The target is a bacterial nucleotidyltransferase.

Target sequence: MAEKALATLKELAFLEDPSPVERDAAIQRFEYTFEAFWKALQAYLREKEGLEGASPKGVIRLAREVGLLRDEEARLALGMVDDRSLTVHTYNEPLARAIFRRLPDYARLMEQVLGRLRR

Starting minibinder: SEEEEYRRDLDGLANTFLDLLDDLPGGVGDEEFERIVDSMPESERELLDLAREKFRRRKRERGQ

Predicted complex (target, then binder):
């Protein structure tokens, strides 16, 4: 699920000089990983806190409110949602390059947060 | 309201779009910015109009 998707993203996200194919693959893996990630957060909040978030940003804000995310982590996660919204336009190479540069931080964040859900 | 939320989200997305481009080494120049914007679909017109306005404003603030 989210952990498996994250592993695939990590294979490409830390490349220093990715080819266009590797970059496009990394962005696609980010799309799938982010979807699985926010769904994992949603399920956690429902099961552990009795809270239902209906959108990625709603789920992230609830996660901050219950103490699962620090303020800085929530800010970064909300930024992920916006970048995810723009991935439909990564046929624009400059935009694809710009999003790729943020993937290492996003992968680290998602890994840390997913680890907290297992506790 | 729903309209105020939409405007806030749209404004934020335009800022994110420009921040992404500004973070590229050397940023993007006028010609490249217009190529990117011109390639985007008509359905994004509100976002792109706002992005153009913000791009010009950021340029003025930098003295360019």
């Amino acid at each position: 699920m989210a952990e498996k998707a994250l592993a695939t993203l990590k294979e490409l996200a830390f490349l220093e000089d990715p080819s266009p194919v590797e970059r496009d693959a990394a962005i696609q893996r980010f799309e799938y990983t982010f979807e699985a990630f926010w769904k994992a957060l949603q399920a956690y909040l429902r099961e552990k806190e009795g809270l239902e978030g209906a959108s990625p940003k709603g789920v992230i804000r609830l996660a901050r409110e219950v103490g699962l995310l620090r303020d800085e982590e929530a800010r970064l996660a909300l930024g992920m949602v916006d970048d995810r919204s723009l991935t439909v336009h990564t046929y624009n190479e400059p935009l694809a390059r710009a999003i790729f540069r943020r993937l290492p931080d996003y992968a680290r964040l998602m890994e840390q947060v997913l680890g907290r859900l297992r506790r | 309201s729903e309209e105020e939320e939409y405007r806030r989200d749209l404004d934020g997305l335009a800022n994110t779009f420009l921040d992404l481009l500004d973070d590229l080494p050397g940023g993007v120049g006028d010609e490249e910015f217009e190529r990117i914007v011109d390639s985007m679909p008509e359905s994004e017109r509100e976002l792109l109009d706002l992005a153009r306005e913000k791009f010009r404003r950021r340029k003025r603030e930098r003295g360019q």

Every structure and change in binding described here is computed, not measured.

Q: Binder I36, in helix 2, packs against target N92 and P94. Would dropping I36L from the panel mean missing a better binder?

A: No, drop it; predicted binding declines. The mutant has no reliable docked structure. Leucine is as hydrophobic as isoleucine but branches farther from the backbone, so shape may matter here.

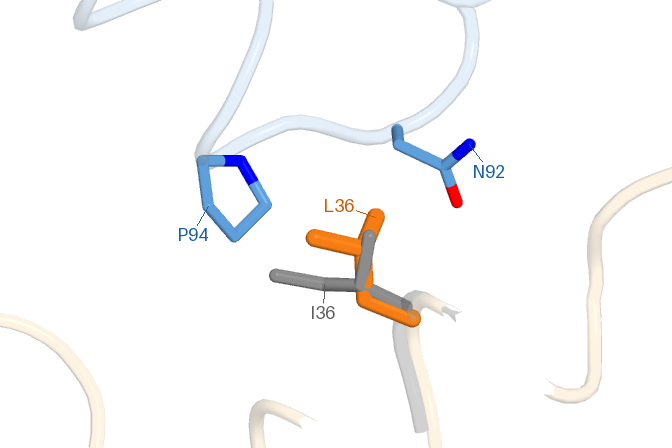
I36L beside target N92 and P94, with the old side chain gray, the new one orange and target residues blue. The close-ups each come from a single predicted structure, whose polar contacts are dashed; the discussion ignores those that don't recur across predictions.

Q: Binder D23, in helix 1, forms a salt bridge with target R102, and loop residue P25 grazes target R101. Do D23E and P25W together improve recognition?

A: No, predicted recognition worsens greatly, and the model cannot place the binder with confidence. Glutamate keeps the charge but lengthens the reach, while tryptophan adds bulk and frees the backbone. Either could be responsible.

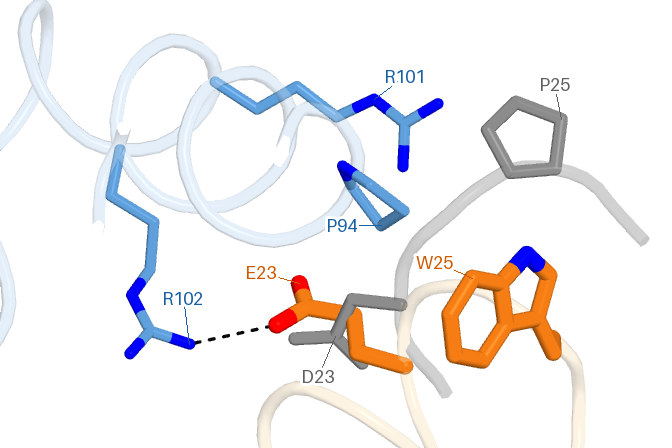
D23E and P25W with target P94, R101 and R102.

Q: Tell me whether P25A alone, at that light contact with target R101, affects binding.

A: It seems to: predicted binding weakens, and the docking is uncertain. With so little contact to lose, proline may matter mainly by holding the loop in shape.

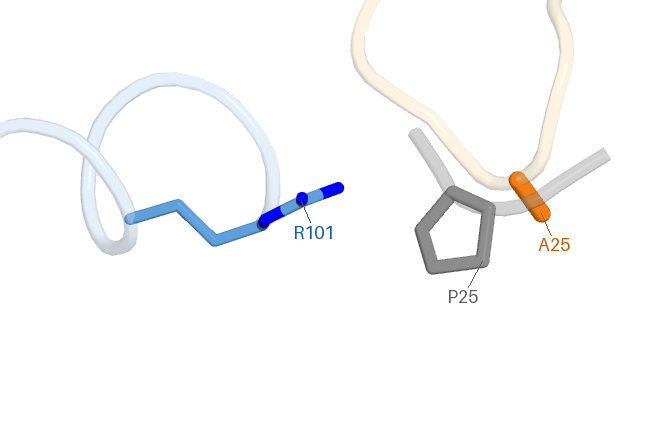
P25A near target R101.

Q: Binder L20, in helix 1, nestles among target D83, L95, A98, I99 and R102. Binder S39, in helix 2, hydrogen-bonds to target N92. Evaluate L20K with S39I: better binder, worse or equivalent?

A: A much worse binder, by prediction, with no dependable pose. Lysine brings charge into a largely hydrophobic pocket, and isoleucine lacks serine's hydroxyl. The two costs cannot be separated.

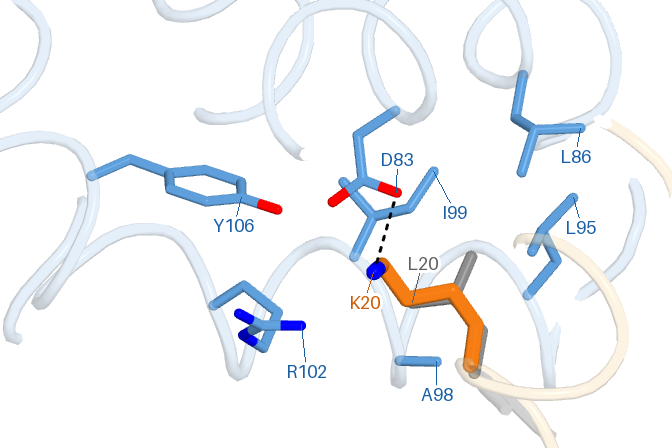
L20K among target D83, L86, L95, A98, I99, R102 and Y106.

Q: Binder M40, in the loop after helix 2, rests against target H89. What is the effect of M40Q on affinity?

A: Computed affinity falls sharply, and no convincing complex emerges. Glutamine is similar in length but polar, which suggests that the histidine ring wants a nonpolar neighbor here.

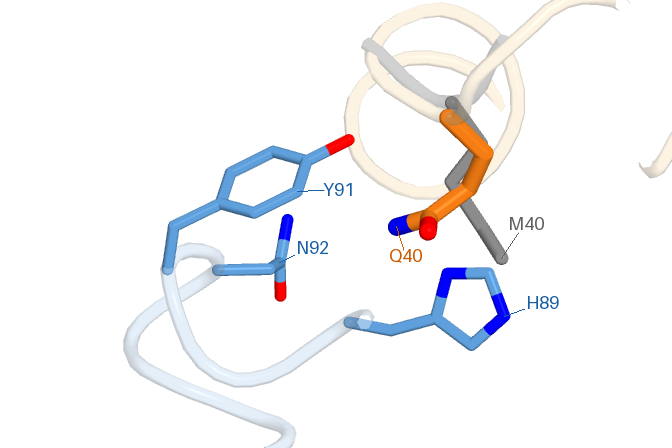
M40Q with target H89, Y91 and N92.

Q: In binder helix 1, L13 packs against target D82 and L86, L20 fills its pocket, and L21 brushes target P94. Is the L13K, L20D, L21S mutant a poorer binder than the current lead?

A: Yes, it is predicted to be far poorer, and its placement is unreliable. Three leucines become charged or polar, probably spoiling the helix's hydrophobic face, though no one change can be blamed.

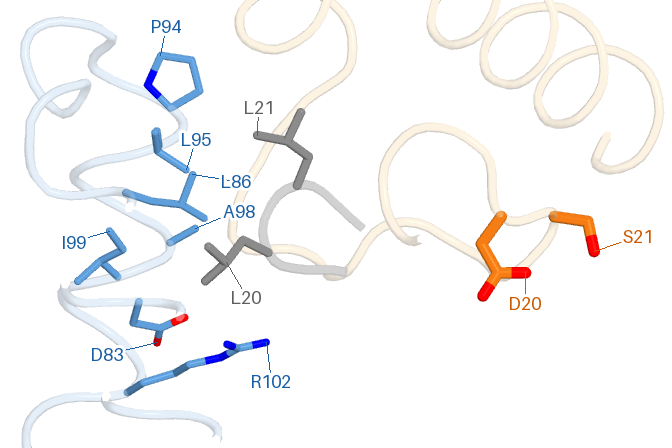
L20D and L21S laid onto the earlier design's pose, with target D83, L86, P94, L95, A98, I99 and R102.

Q: Binder F17, in helix 1, lies against target L86 and L95, beside the L20 pocket. Would skipping F17Y with L20F mean missing a better binder?

A: No; predicted binding declines steeply, without a trustworthy pose. Tyrosine's hydroxyl may be unwelcome between leucines, or phenylalanine may be too large for the pocket.

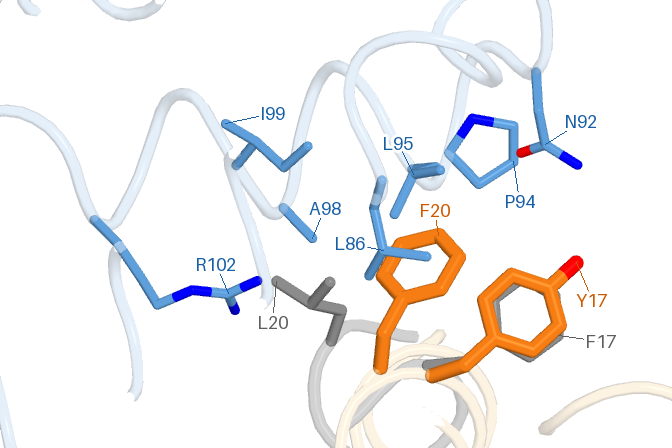
F17Y and L20F with target L86, N92, P94, L95, A98, I99 and R102.

Q: Binder L48, in helix 3, makes no lasting contact with the target. Does L48W improve recognition?

A: Yes, predicted recognition improves greatly. W48 packs against target H89, while binder E44 stops packing there but keeps its hydrogen bond. The large indole probably spans a gap that leucine cannot. This mutant becomes the current lead.

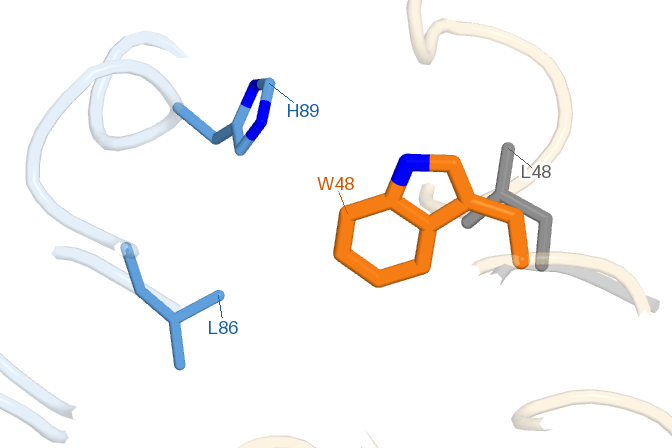
L48W with target L86 and H89.

Q: Binder N15, in helix 1, has no steady partner on the target. Does N15D affect binding?

A: It doesn't appear to; predicted binding is about the same. D15 finds no partner either, so its charge seems to matter little. The change is not kept.

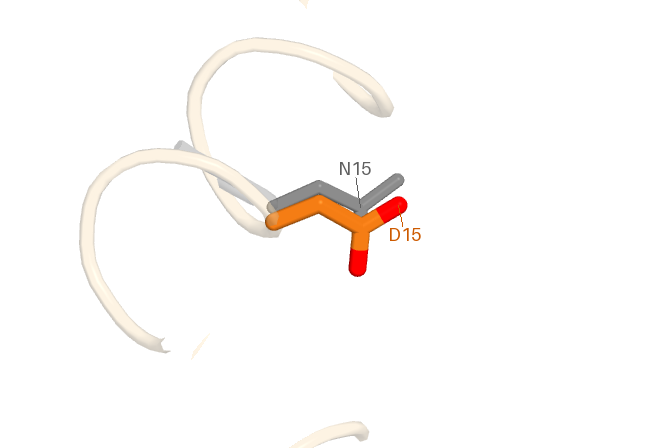
N15D, with no target residue close enough to draw.

Q: Binder Y6, in helix 1, and loop residue E42 have no steady target contacts, while G12, in helix 1, just reaches target D82. Evaluate Y6R, G12D and E42P together: better, worse or equivalent?

A: A better binder, as modelled. D12 forms a salt bridge with target K57, though it also sits near the like charge of target D82. R6 and P42 gain no steady contacts. The bridge is a plausible reason, but proline could also stiffen the loop, and none of the changes is tested alone. All three join the current lead.

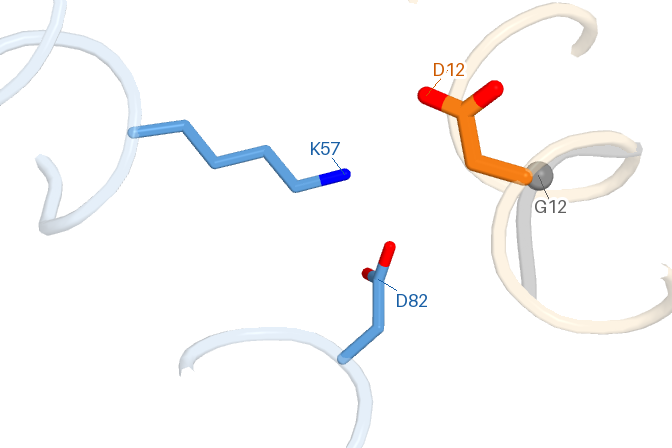
G12D with target K57 and D82.

Q: In the current lead, binder P25 packs against target R101, and loop residue E44 hydrogen-bonds to target H89. How do P25Q and E44R together affect affinity?

A: Predicted affinity decreases greatly. R44 hydrogen-bonds to target H89 and to S85, including its backbone, and binder T16 and D23 gain hydrogen bonds too. But Q25 only skims target R101, and binder L24 loses its packing against target R97. As with P25A, removing proline may unsettle the loop, although the charge reversal at 44 could contribute.

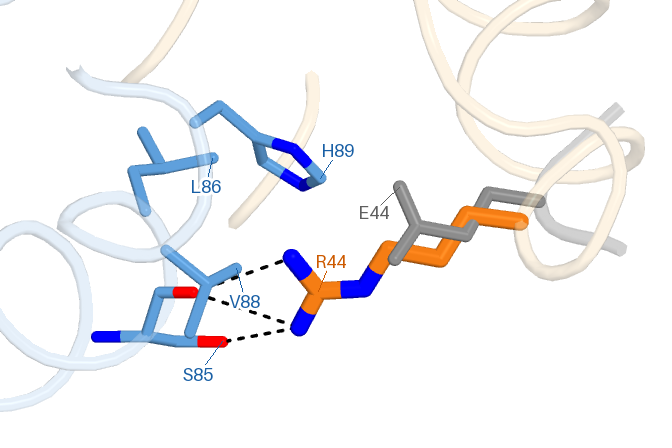
E44R with target S85, L86, V88 and H89.

Q: In helix 1, binder R8 sits near the like charge of target R61, and T16 packs against target D82 and L86. Binder S39 hydrogen-bonds to target N92. Is the R8Q, T16K, S39H mutant poorer than the current lead?

A: Yes, its computed binding is far poorer. Q8 has no steady contact, and H39 trades the N92 bond for one from its backbone to target Y91. K16 forms a salt bridge with target D83 and hydrogen-bonds to Y106 and the G79 backbone, but approaches the positive R102. Binder D23 gains a bridge to target R101, while D12 loses target K57 and L20 loses target L95. The new polar contacts may come at the cost of the helix's fit. The lead stands.

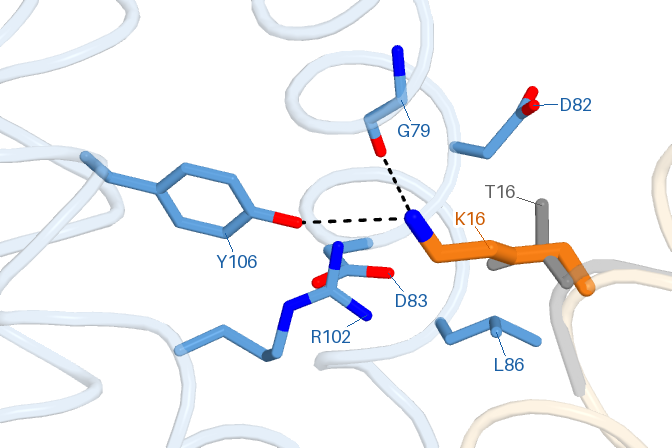
T16K with target G79, D82, D83, L86, R102 and Y106.

Q: Binder L13 packs against target D82 and L86, and L20 occupies the pocket by target L95 and I99. Would leaving out L13F with L20F mean missing a better binder?

A: No; predicted binding drops heavily, and the binder finds no reliable position. Both side chains stay hydrophobic, so crowding is a likely cause. L20F now appears in two much poorer mutants, though never alone.

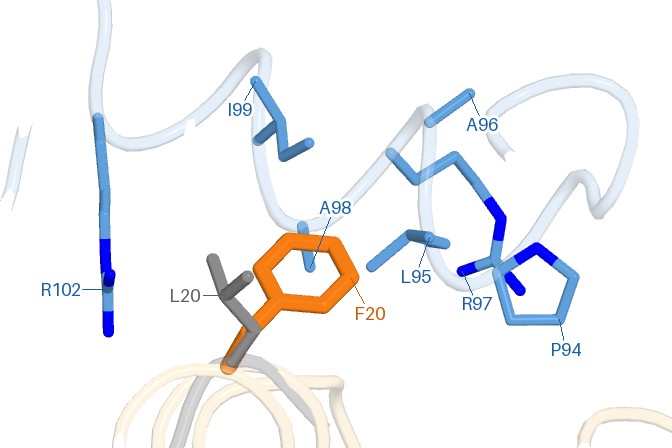
L20F laid onto the earlier design's pose, with target P94, L95, A96, R97, A98, I99 and R102.

Q: Binder L20 lines that same pocket, and M40 leans on target H89. Do L20A and M40F together improve recognition?

A: No, modelled recognition is much worse. F40 still packs against target H89, but A20 only grazes target A98 and R102. Binder D12 and S39 lose their bonds to target K57 and N92, while gains elsewhere include a bridge from binder D9 to target R61. An underfilled pocket is the likely problem, though M40F may share the blame.

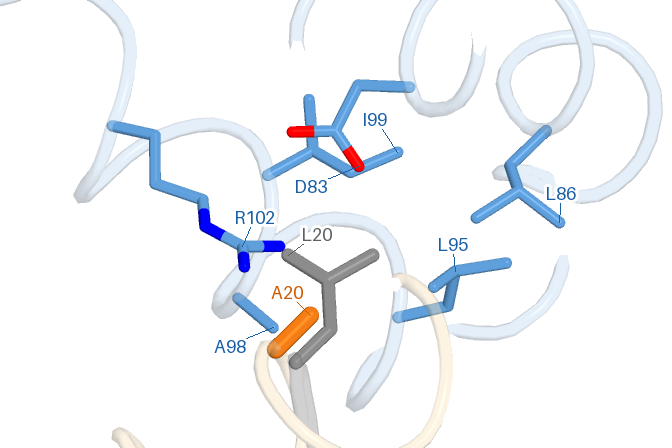
L20A among target D83, L86, L95, A98, I99 and R102.

Q: Binder L18, in helix 1, and F55, in helix 3, have no steady target contacts. Tell me whether L18V with F55W affects binding.

A: It seems to: predicted binding improves. Neither new residue engages the target, but binder F17 regains packing against target L86, and L21 now packs against target P94. The pair may adjust how the binder's helices sit, an indirect effect that the contacts cannot establish. Both changes enter the current lead.

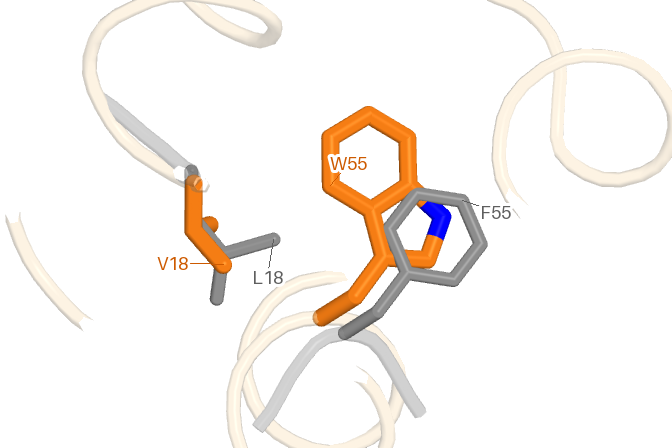
L18V and F55W, with no target residue close enough to draw.

Q: Binder L20 still touches target D83, L95, A98, I99 and R102. Evaluate L20S alone: better, worse or equivalent?

A: A far worse binder, by prediction. S20 hydrogen-bonds to target R102 but gives up leucine's packing. Binder D12 loses target K57 and T16 loses target L86, while D9 gains a bridge to target R61. This single change suggests that a hydrogen bond cannot replace a filled pocket, consistent with every other mutant at position 20.

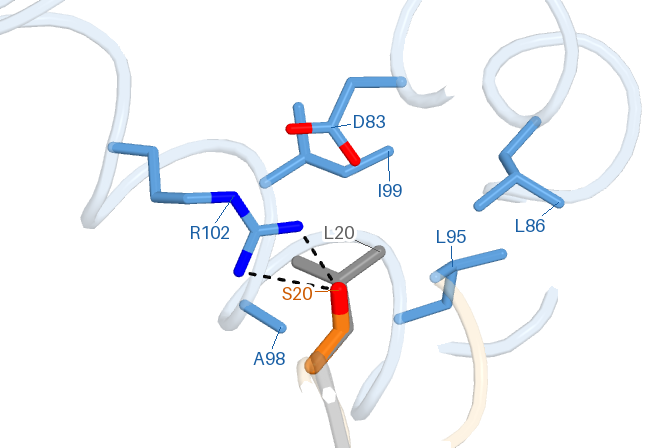
L20S among target D83, L86, L95, A98, I99 and R102.

The best design overall carries Y6R, G12D, L18V, E42P, L48W and F55W. It has a confidently modelled interface and is predicted to bind far better than the start.

Final sequence: SEEEERRRDLDDLANTFVDLLDDLPGGVGDEEFERIVDSMPPSERELWDLAREKWRRRKRERGQ

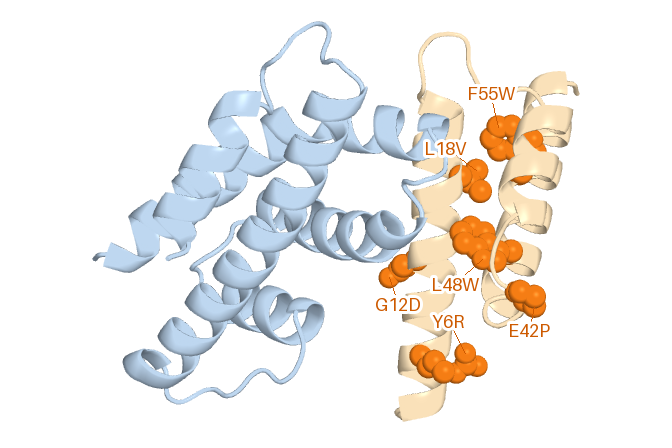
The final complex, with the target pale blue, the binder pale orange and side chains that differ from the start as orange spheres.

The predictions favor a hydrophobic face on binder helix 1, with L13, F17 and especially L20 covering target L86, L95, A98 and I99. Around target H89 they favor a large aromatic at binder position 48 and a nonpolar side chain such as methionine at 40. They also prefer proline at 25 and isoleucine over leucine at 36.

At the edges, the favored design pairs acidic D9 and D12 with target K57 and D23 with target R102, and hydrogen-bonds S39 and E44 to target N92 and H89, though none of these is tested alone. The predictions argue against making position 20 smaller, polar or charged, probably against enlarging it, and against trading close packing for extra polar contacts.